# Designing a nanobody against a DUF6877 protein

The target is a DUF6877 domain-containing protein from Lactobacillales, possibly a single domain of it. The site is an almost entirely helical surface.

Target sequence: MQIQERISEAASHIPGNIALVVLTDVDKRISDWKASGGKDEDSYMEQQARYVEHVADVFKQKHSN

Starting nanobody: QVQLQESGGGLVQAGGSLRLSCAASGTFFVLPSAGWYRQAPGKERELVAGINSDGSTNYADSVKGRFTISRDNAKNTVYLQMNSLKPEDTAVYYCAVRVVQLGGKVGLYRYWGQGTQVTVSS

Computed backbone of the complex, before any changes:
């Protein structure tokens, strides 16, 4: 699955107001990375997908605390 | 959902200029970043120029000083001004954008144009 598709799938589980902040931040990070010569295969892109997935996991699991 | 309309390509003599346009239409919340790519026959598609929402830009080394990317946010349109064109600039030029969707299917989506031919004759 491409990194962009992972980000979008994860974001679908995040409340809209939080998703806006997260997705705007991800786009800025990707844009800055690409501007410095970064590629889609680089580990930095994986880190962005994991960031969004970690946020999504908070909402999927429902807090038991 | 988002459609890109490219224009401005064509045939030009070396040393000449062209201005490419890419108009985005459809439904999206914001369009934070856009760029122009090119692909010559038998070569991989390469990033030529990018622009993000704060107006910062980047360029391939081969076009620095000759090409300028800009955008008009009110029109959701991205431009590539190409000056001092060389035969090696001959390629199909594609615009690409990323958009944030918050209604329906939430996400960060990338769209590509169909491409416009630029041919630089010697």
């Amino acid at each position: 699955m491409q990194i962009q598709e992972r980000i979008s799938e994860a974001a679908s589980h995040i409340p809209g107001n939080i998703a806006l902040v997260v997705l705007t931040d991800v786009d800025k990070r990707i844009s800055d990375w690409k501007a410095s010569g970064g590629k889609d295969e680089d580990s930095y892109m994986e880190q962005q997908a994991r960031y969004v997935e970690h946020v999504a996991d908070v909402f999927k699991q429902k807090h038991s605390n | 959902q988002v459609q890109l309309q490219e224009s401005g390509g064509g045939l030009v003599q070396a040393g000449g200029s062209l201005r490419l346009s890419c108009a985005a239409s459809g439904t999206f919340f914001v369009l934070p970043s856009a760029g122009w790519y090119r692909q010559a026959p038998g070569k991989e598609r390469e990033l030529v120029a990018g622009i993000n929402s704060d107006g910062s830009t980047n360029y391939a080394d081969s076009v620095k000083g000759r090409f300028t990317i800009s955008r008009d946010n009110a029109k959701n349109t991205v431009y590539l001004q190409m000056n001092s064109l060389k035969p090696e600039d001959t390629a199909v030029y594609y615009c690409a954008v990323r958009v944030v969707q918050l209604g329906g299917k939430v996400g960060l989506y990338r769209y590509w144009g169909q491409g416009t031919q630029v041919t630089v004759s010697s």

Every structure and outcome here is a computational prediction, not an assay result. Numbering is sequential along each chain and follows no antibody scheme.

Initially, binder F29, V100, L102 and V106 cover the target's nonpolar A11, L20 and L23. Binder P32, S33, R98 and L108 surround the target's acidic D27. Each trial makes substitutions in the incumbent, the best binder so far.

## Trial 1

Q: Does predicted binding survive P32→R and N52→R intact?

A: Yes, and it improves. In CDR1, proline rests against target D27, while arginine also reaches target T24 and hydrogen-bonds to it. In CDR2, N52 only grazes target S31 and D32, whereas arginine lies against S31 and forms a salt bridge with D32. Binder S33 gains hydrogen bonds, and binder V100 replaces F29 against target L20. Either arginine could be responsible, and both enter the new incumbent.

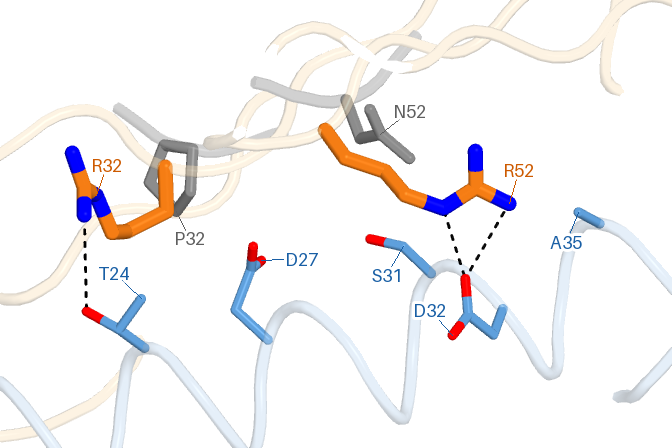
N52→R and P32→R near target T24, D27, S31 and D32, with old side chains gray, new ones orange and target residues blue. In every panel, a dashed line is a polar contact in that particular model; the text follows the consensus of the predictions, so the two can differ.

## Trial 2

Q: Do D54→G and Y109→R make this a weaker binder?

A: Yes, far weaker in the prediction, with no reliable placement on the target. Beforehand, D54 in CDR2 brushes target K28, and Y109 in CDR3 brushes target Q4 and S8. Losing an acid near a lysine may hurt, but such faint contacts do not explain so large a drop.

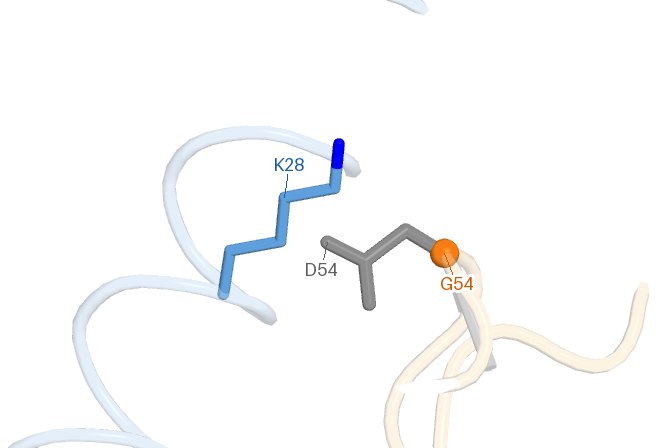
D54→G near target K28, overlaid on the earlier pose.

## Trial 3

Q: Do V100→A and L102→H tend to improve or spoil binding?

A: They are predicted to spoil it badly, leaving the binding position uncertain. Both CDR3 residues sit against target L20 in the incumbent, and V100 also meets target L23. Alanine is shorter and histidine more polar, so the pair probably covers these leucines poorly.

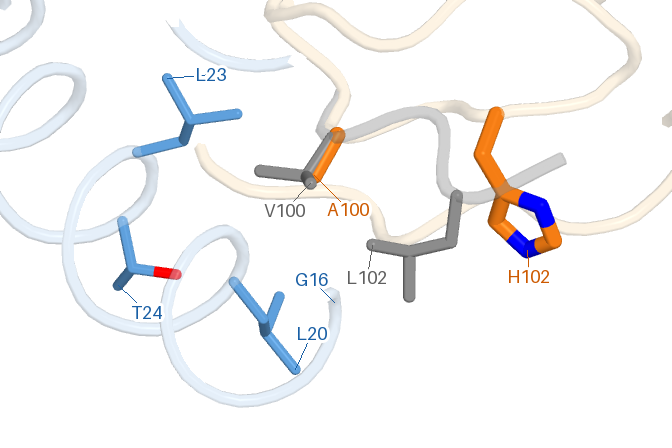
L102→H and V100→A near target G16, L20 and L23, overlaid on the earlier pose.

## Trial 4

Q: Following R52→I and Y109→D, how does the binder compare with the incumbent?

A: It is predicted to bind far worse, and no dependable complex emerges. Isoleucine can form neither a salt bridge nor a side-chain hydrogen bond with target D32, which may be costly. Aspartate also brings a charge to the fringe near target Q4 and S8, and the effects cannot be separated.

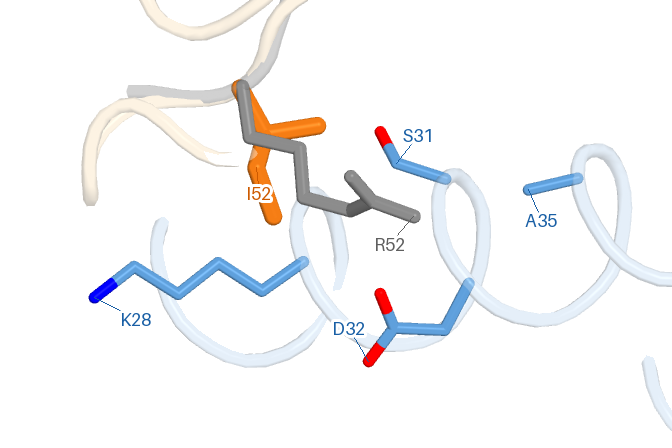
R52→I near target S31 and D32, overlaid on the earlier pose.

## Trial 5

Q: Would a variant with R32→G, R52→G, S53→L and L108→A bind less well than the incumbent?

A: Yes, far less well by prediction, with no settled pose. The glycines remove the side chains that meet target T24, D27, S31 and D32. Alanine shortens the CDR3 leucine lying against target V26 and D27, while S53→L adds bulk where serine skims target T24, D27 and K28. The combined loss of contact is a plausible cause.

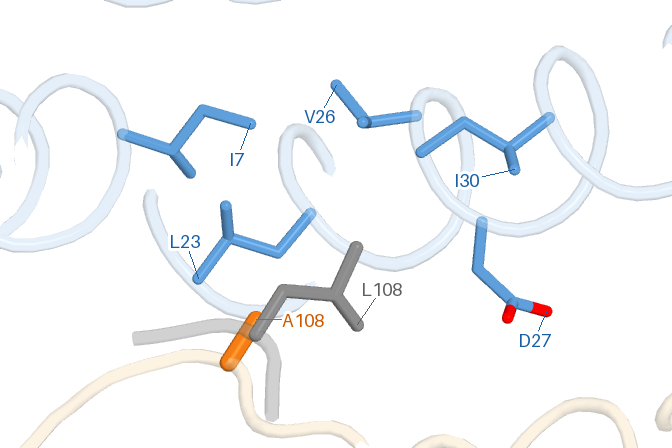
L108→A near target L23, V26 and D27, overlaid on the earlier pose.

## Trial 6

Q: Do R32→L and L108→Y reduce the binder's hold on the target?

A: No, the predicted hold becomes much firmer. L32 gives up arginine's hydrogen bond to target T24, but stays against T24 and D27 and adds nonpolar contact with target L23.

Where L108 meets target V26 and D27, Y108 spans Q4, I7, S8, L23 and D27. It hydrogen-bonds to D27, and its backbone bonds to Q4 and S8. A broad ring tipped with a hydroxyl seems well suited to this mix of greasy and polar groups. Binder L102 and V106 also gain contact with target G16 and A19, respectively. The substitutions share the credit and pass into the new incumbent.

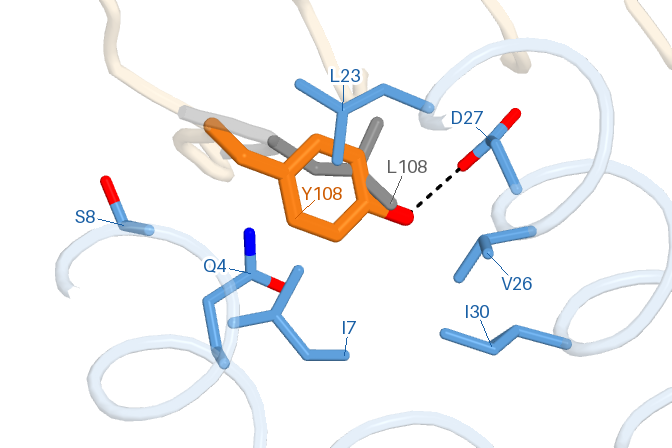
L108→Y among target Q4, I7, S8, L23, V26 and D27.

## Trial 7

Q: Does predicted binding survive L102→I and Y108→R intact?

A: No, it weakens sharply, and the binder cannot be placed with confidence. Arginine could pair with target D27, but it is probably a poor replacement for a ring against target I7 and L23. Isoleucine also moves the side-chain branch closer to the backbone where L102 meets target G16.

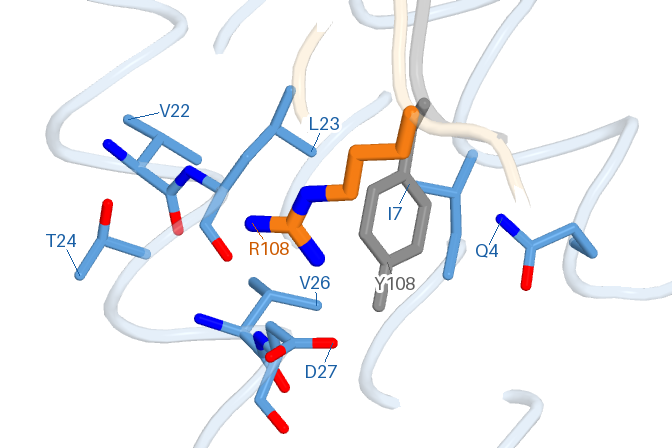
Y108→R near target I7, L23 and D27, overlaid on the earlier pose.

## Trial 8

Q: Do L102→A and R110→S make this a weaker binder?

A: Yes, it is predicted to be weaker. In CDR3, S110 hydrogen-bonds to target Q4, which arginine only grazes. However, A102 loses leucine's contact with target G16 and finds no lasting partner. Binder L32 and V106 slip off target L23 and A11, and binder R98 approaches the similarly charged target K34. These costs apparently outweigh the new bond and an added contact between binder Y108 and target I30.

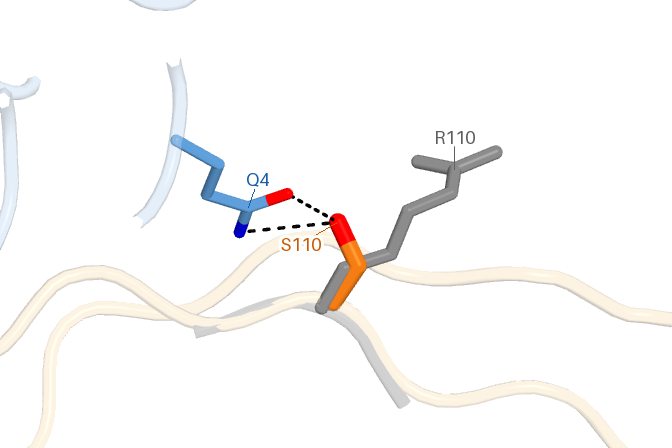
R110→S beside target Q4.

## Trial 9

Q: Do Y108→N and R110→Q tend to improve or spoil binding?

A: They are expected to spoil it severely, and the pose becomes unreliable. Asparagine can hydrogen-bond, but lacks tyrosine's reach and flat surface across target I7, L23 and D27. Since R110 hardly meets target Q4, the lost ring is the likelier cause.

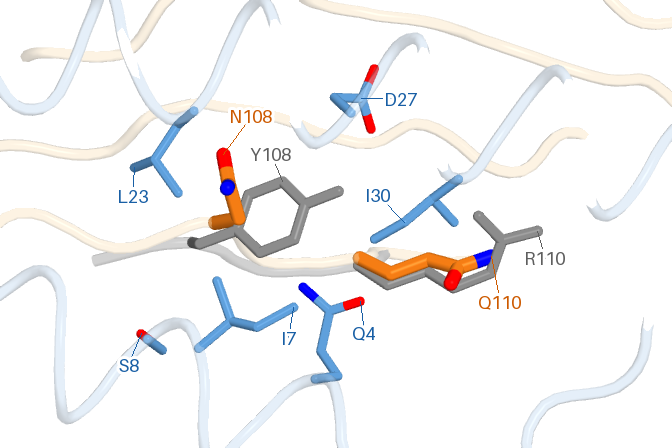
Y108→N and R110→Q near target Q4, I7, L23 and D27, overlaid on the earlier pose.

## Trial 10

Q: Following Y108→H and Y109→R, how does the binder compare with the incumbent?

A: Its computed binding is far worse, with no trustworthy arrangement. Histidine keeps a ring, but a smaller, more polar one that may not stretch from target I7 to D27. Y109→R, at the edge near target Q4 and S8, also appears in the poor variant of trial 2, so it may contribute.

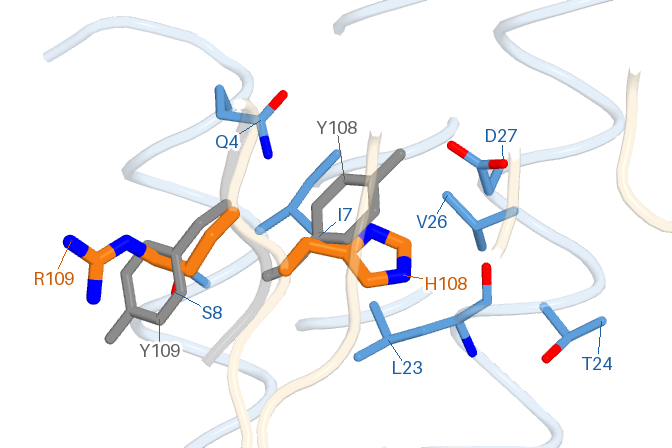
Y108→H and Y109→R near target Q4, I7, S8 and D27, overlaid on the earlier pose.

## Trial 11

Q: Would a variant with R52→K, R98→E, L102→Y and Y108→V bind less well than the incumbent?

A: Yes, much less well in the model, which finds no convincing fit. R98 in CDR3 forms a salt bridge with target D27 and hydrogen-bonds to target S31, and glutamate there would probably repel D27. Valine removes the ring at 108, while tyrosine at 102 may crowd target G16. Lysine preserves the positive charge facing target D32 and looks the mildest change.

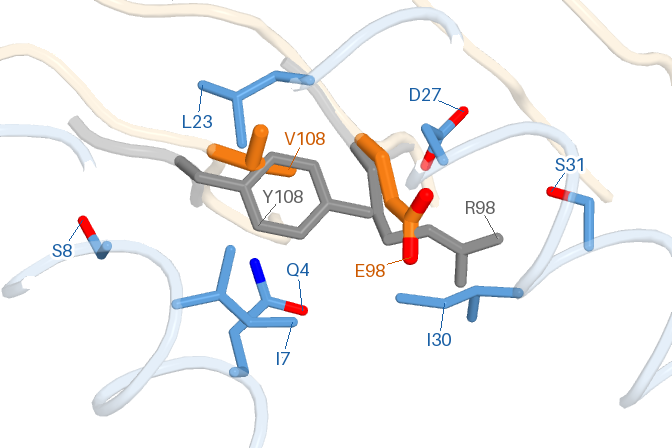
Y108→V and R98→E near target I7, L23, D27 and S31, overlaid on the earlier pose.

## Trial 12

Q: Do G107→S and Y108→N reduce the binder's hold on the target?

A: Yes, the predicted hold is greatly reduced, and its geometry is unresolved. G107 lightly touches target S8, and serine could restrict the CDR3 backbone there. As in trial 9, asparagine removes the ring covering target I7 and L23.

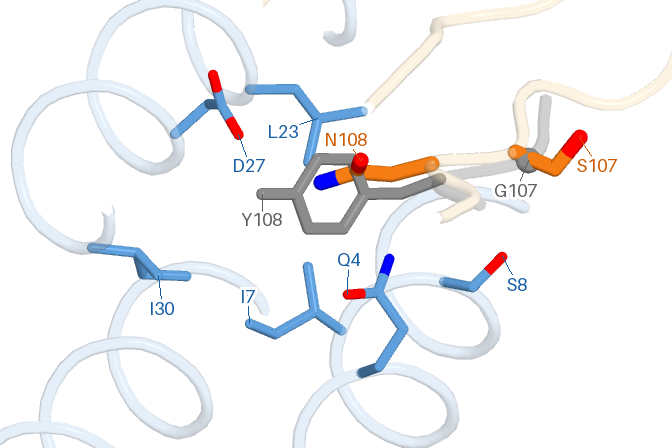
Y108→N and G107→S near target I7, S8, L23 and D27, overlaid on the earlier pose.

## Trial 13

Q: Does predicted binding survive Y108→N and R110→T intact?

A: No, it weakens greatly, again without a credible pose. Threonine changes only a marginal contact with target Q4. Y108→N has now fared badly with three different companions, which points to the missing tyrosine without isolating it.

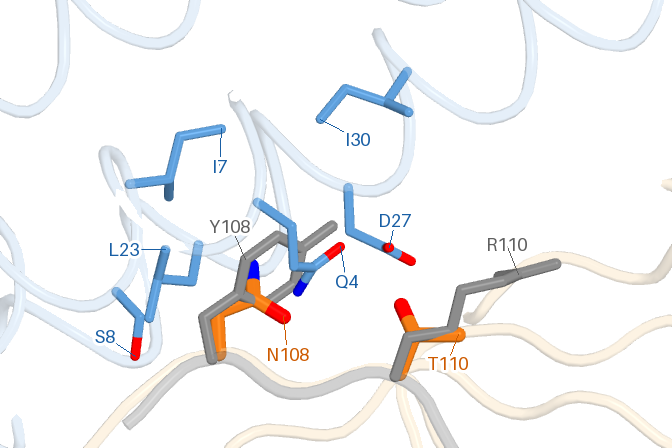
Y108→N and R110→T near target Q4, I7, L23 and D27, overlaid on the earlier pose.

## Trial 14

Q: Do L32→H, S33→R, R52→T and V106→S make this a weaker binder?

A: Yes, far weaker as modelled, with no clear docking position. Histidine and serine put polar groups where L32 meets target L23 and V106 meets target A11 and A19. Arginine may be too large for CDR1 position 33, where serine hydrogen-bonds to target D27 and S31. Threonine gives up the salt bridge to target D32. Any of these could contribute.

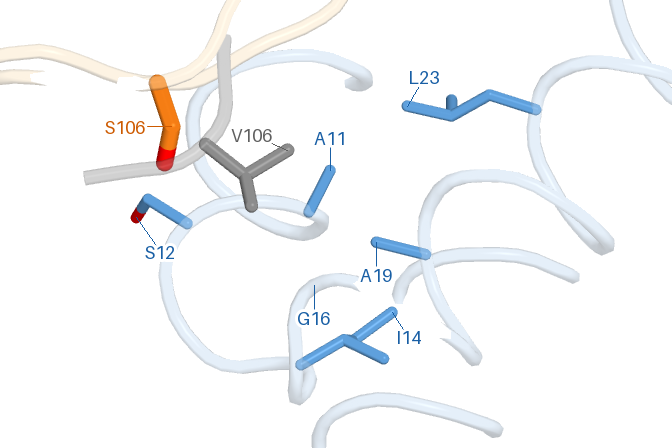
V106→S near target A11 and A19, overlaid on the earlier pose.

## Trial 15

Q: Do L32→G and Y109→L tend to improve or spoil binding?

A: They are predicted to spoil it considerably. Leucine at 32 covers target L23, T24 and D27, whereas glycine just skims D27. L109 brushes target Q4 and S8 much as tyrosine does, and binder R98 trades its hydrogen bond to target S31 for one to Q4. The missing side chain at 32 is the likelier explanation.

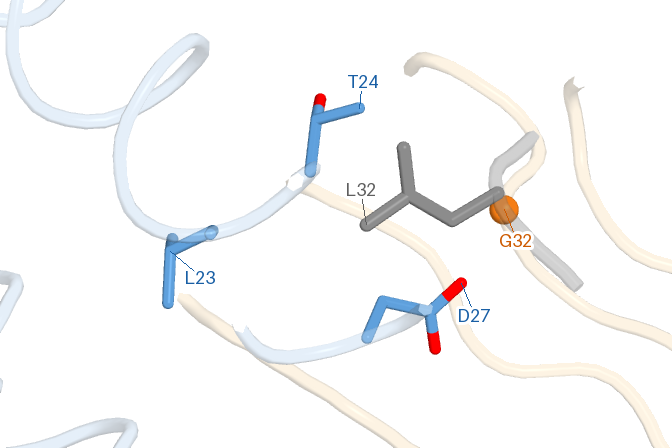
L32→G near target L23, T24 and D27.

## Trial 16

Q: Following F28→S, R52→N, R98→N and Y109→L, how does the binder compare with the incumbent?

A: It is predicted to bind better. The restored N52 replaces its predecessor's salt bridge with hydrogen bonds to target S31 and D32. N98 exchanges arginine's links to target D27 and S31 for hydrogen bonds to Q4 and D27. Neutral polar groups therefore seem sufficient beside these acids.

Binder S56 gains a hydrogen bond to target K28, while binder S33 loses its bond to S31 and Y108 its backbone bond to Q4. Position 28 in CDR1 has no lasting contact either way, and L109 stays peripheral. None can be credited alone, and all four are kept.

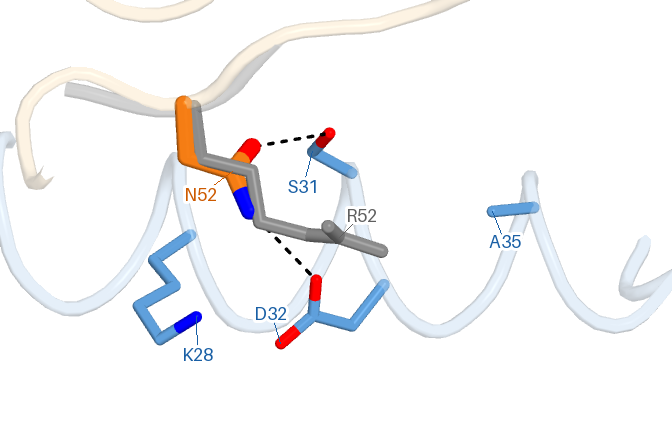
R52→N near target K28, S31 and D32.

## What this target wants

The best design comes from trial 16. It carries F28→S, P32→L, R98→N, L108→Y and Y109→L, has a confidently modelled interface, and is predicted to bind far better than the start.

Final nanobody: QVQLQESGGGLVQAGGSLRLSCAASGTSFVLLSAGWYRQAPGKERELVAGINSDGSTNYADSVKGRFTISRDNAKNTVYLQMNSLKPEDTAVYYCAVNVVQLGGKVGYLRYWGQGTQVTVSS

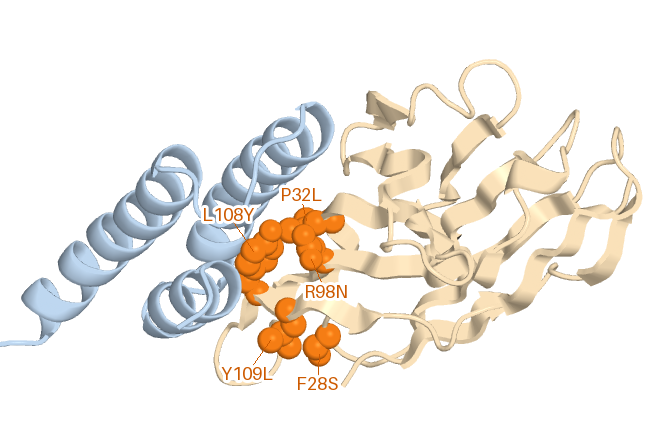
The final complex, with the target pale blue, the binder pale orange and side chains that differ from the start as orange spheres.

Every trial combines substitutions, so preferences at single positions are inferences. The predictions favor tyrosine at binder 108, covering target I7 and L23 while hydrogen-bonding to D27, and leucine at binder 32 against target T24 and D27. They also favor nonpolar side chains at binder V30, V100, L102 and V106, over target A11, G16, A19, L20 and L23.

On the polar side, they favor hydrogen-bond partners: binder S33 and N98 for target D27, and binder N52 for target S31 and D32. Binder D54 and S56 complement target K28 with a salt bridge and a hydrogen bond.

The predictions argue against replacing Y108, putting glycine at 32, shrinking the nonpolar CDR3 residues or making them polar, and placing an acid at 98 opposite target D27. Charged residues at 109 appear only in poorly scoring variants, although the contacts do not show why.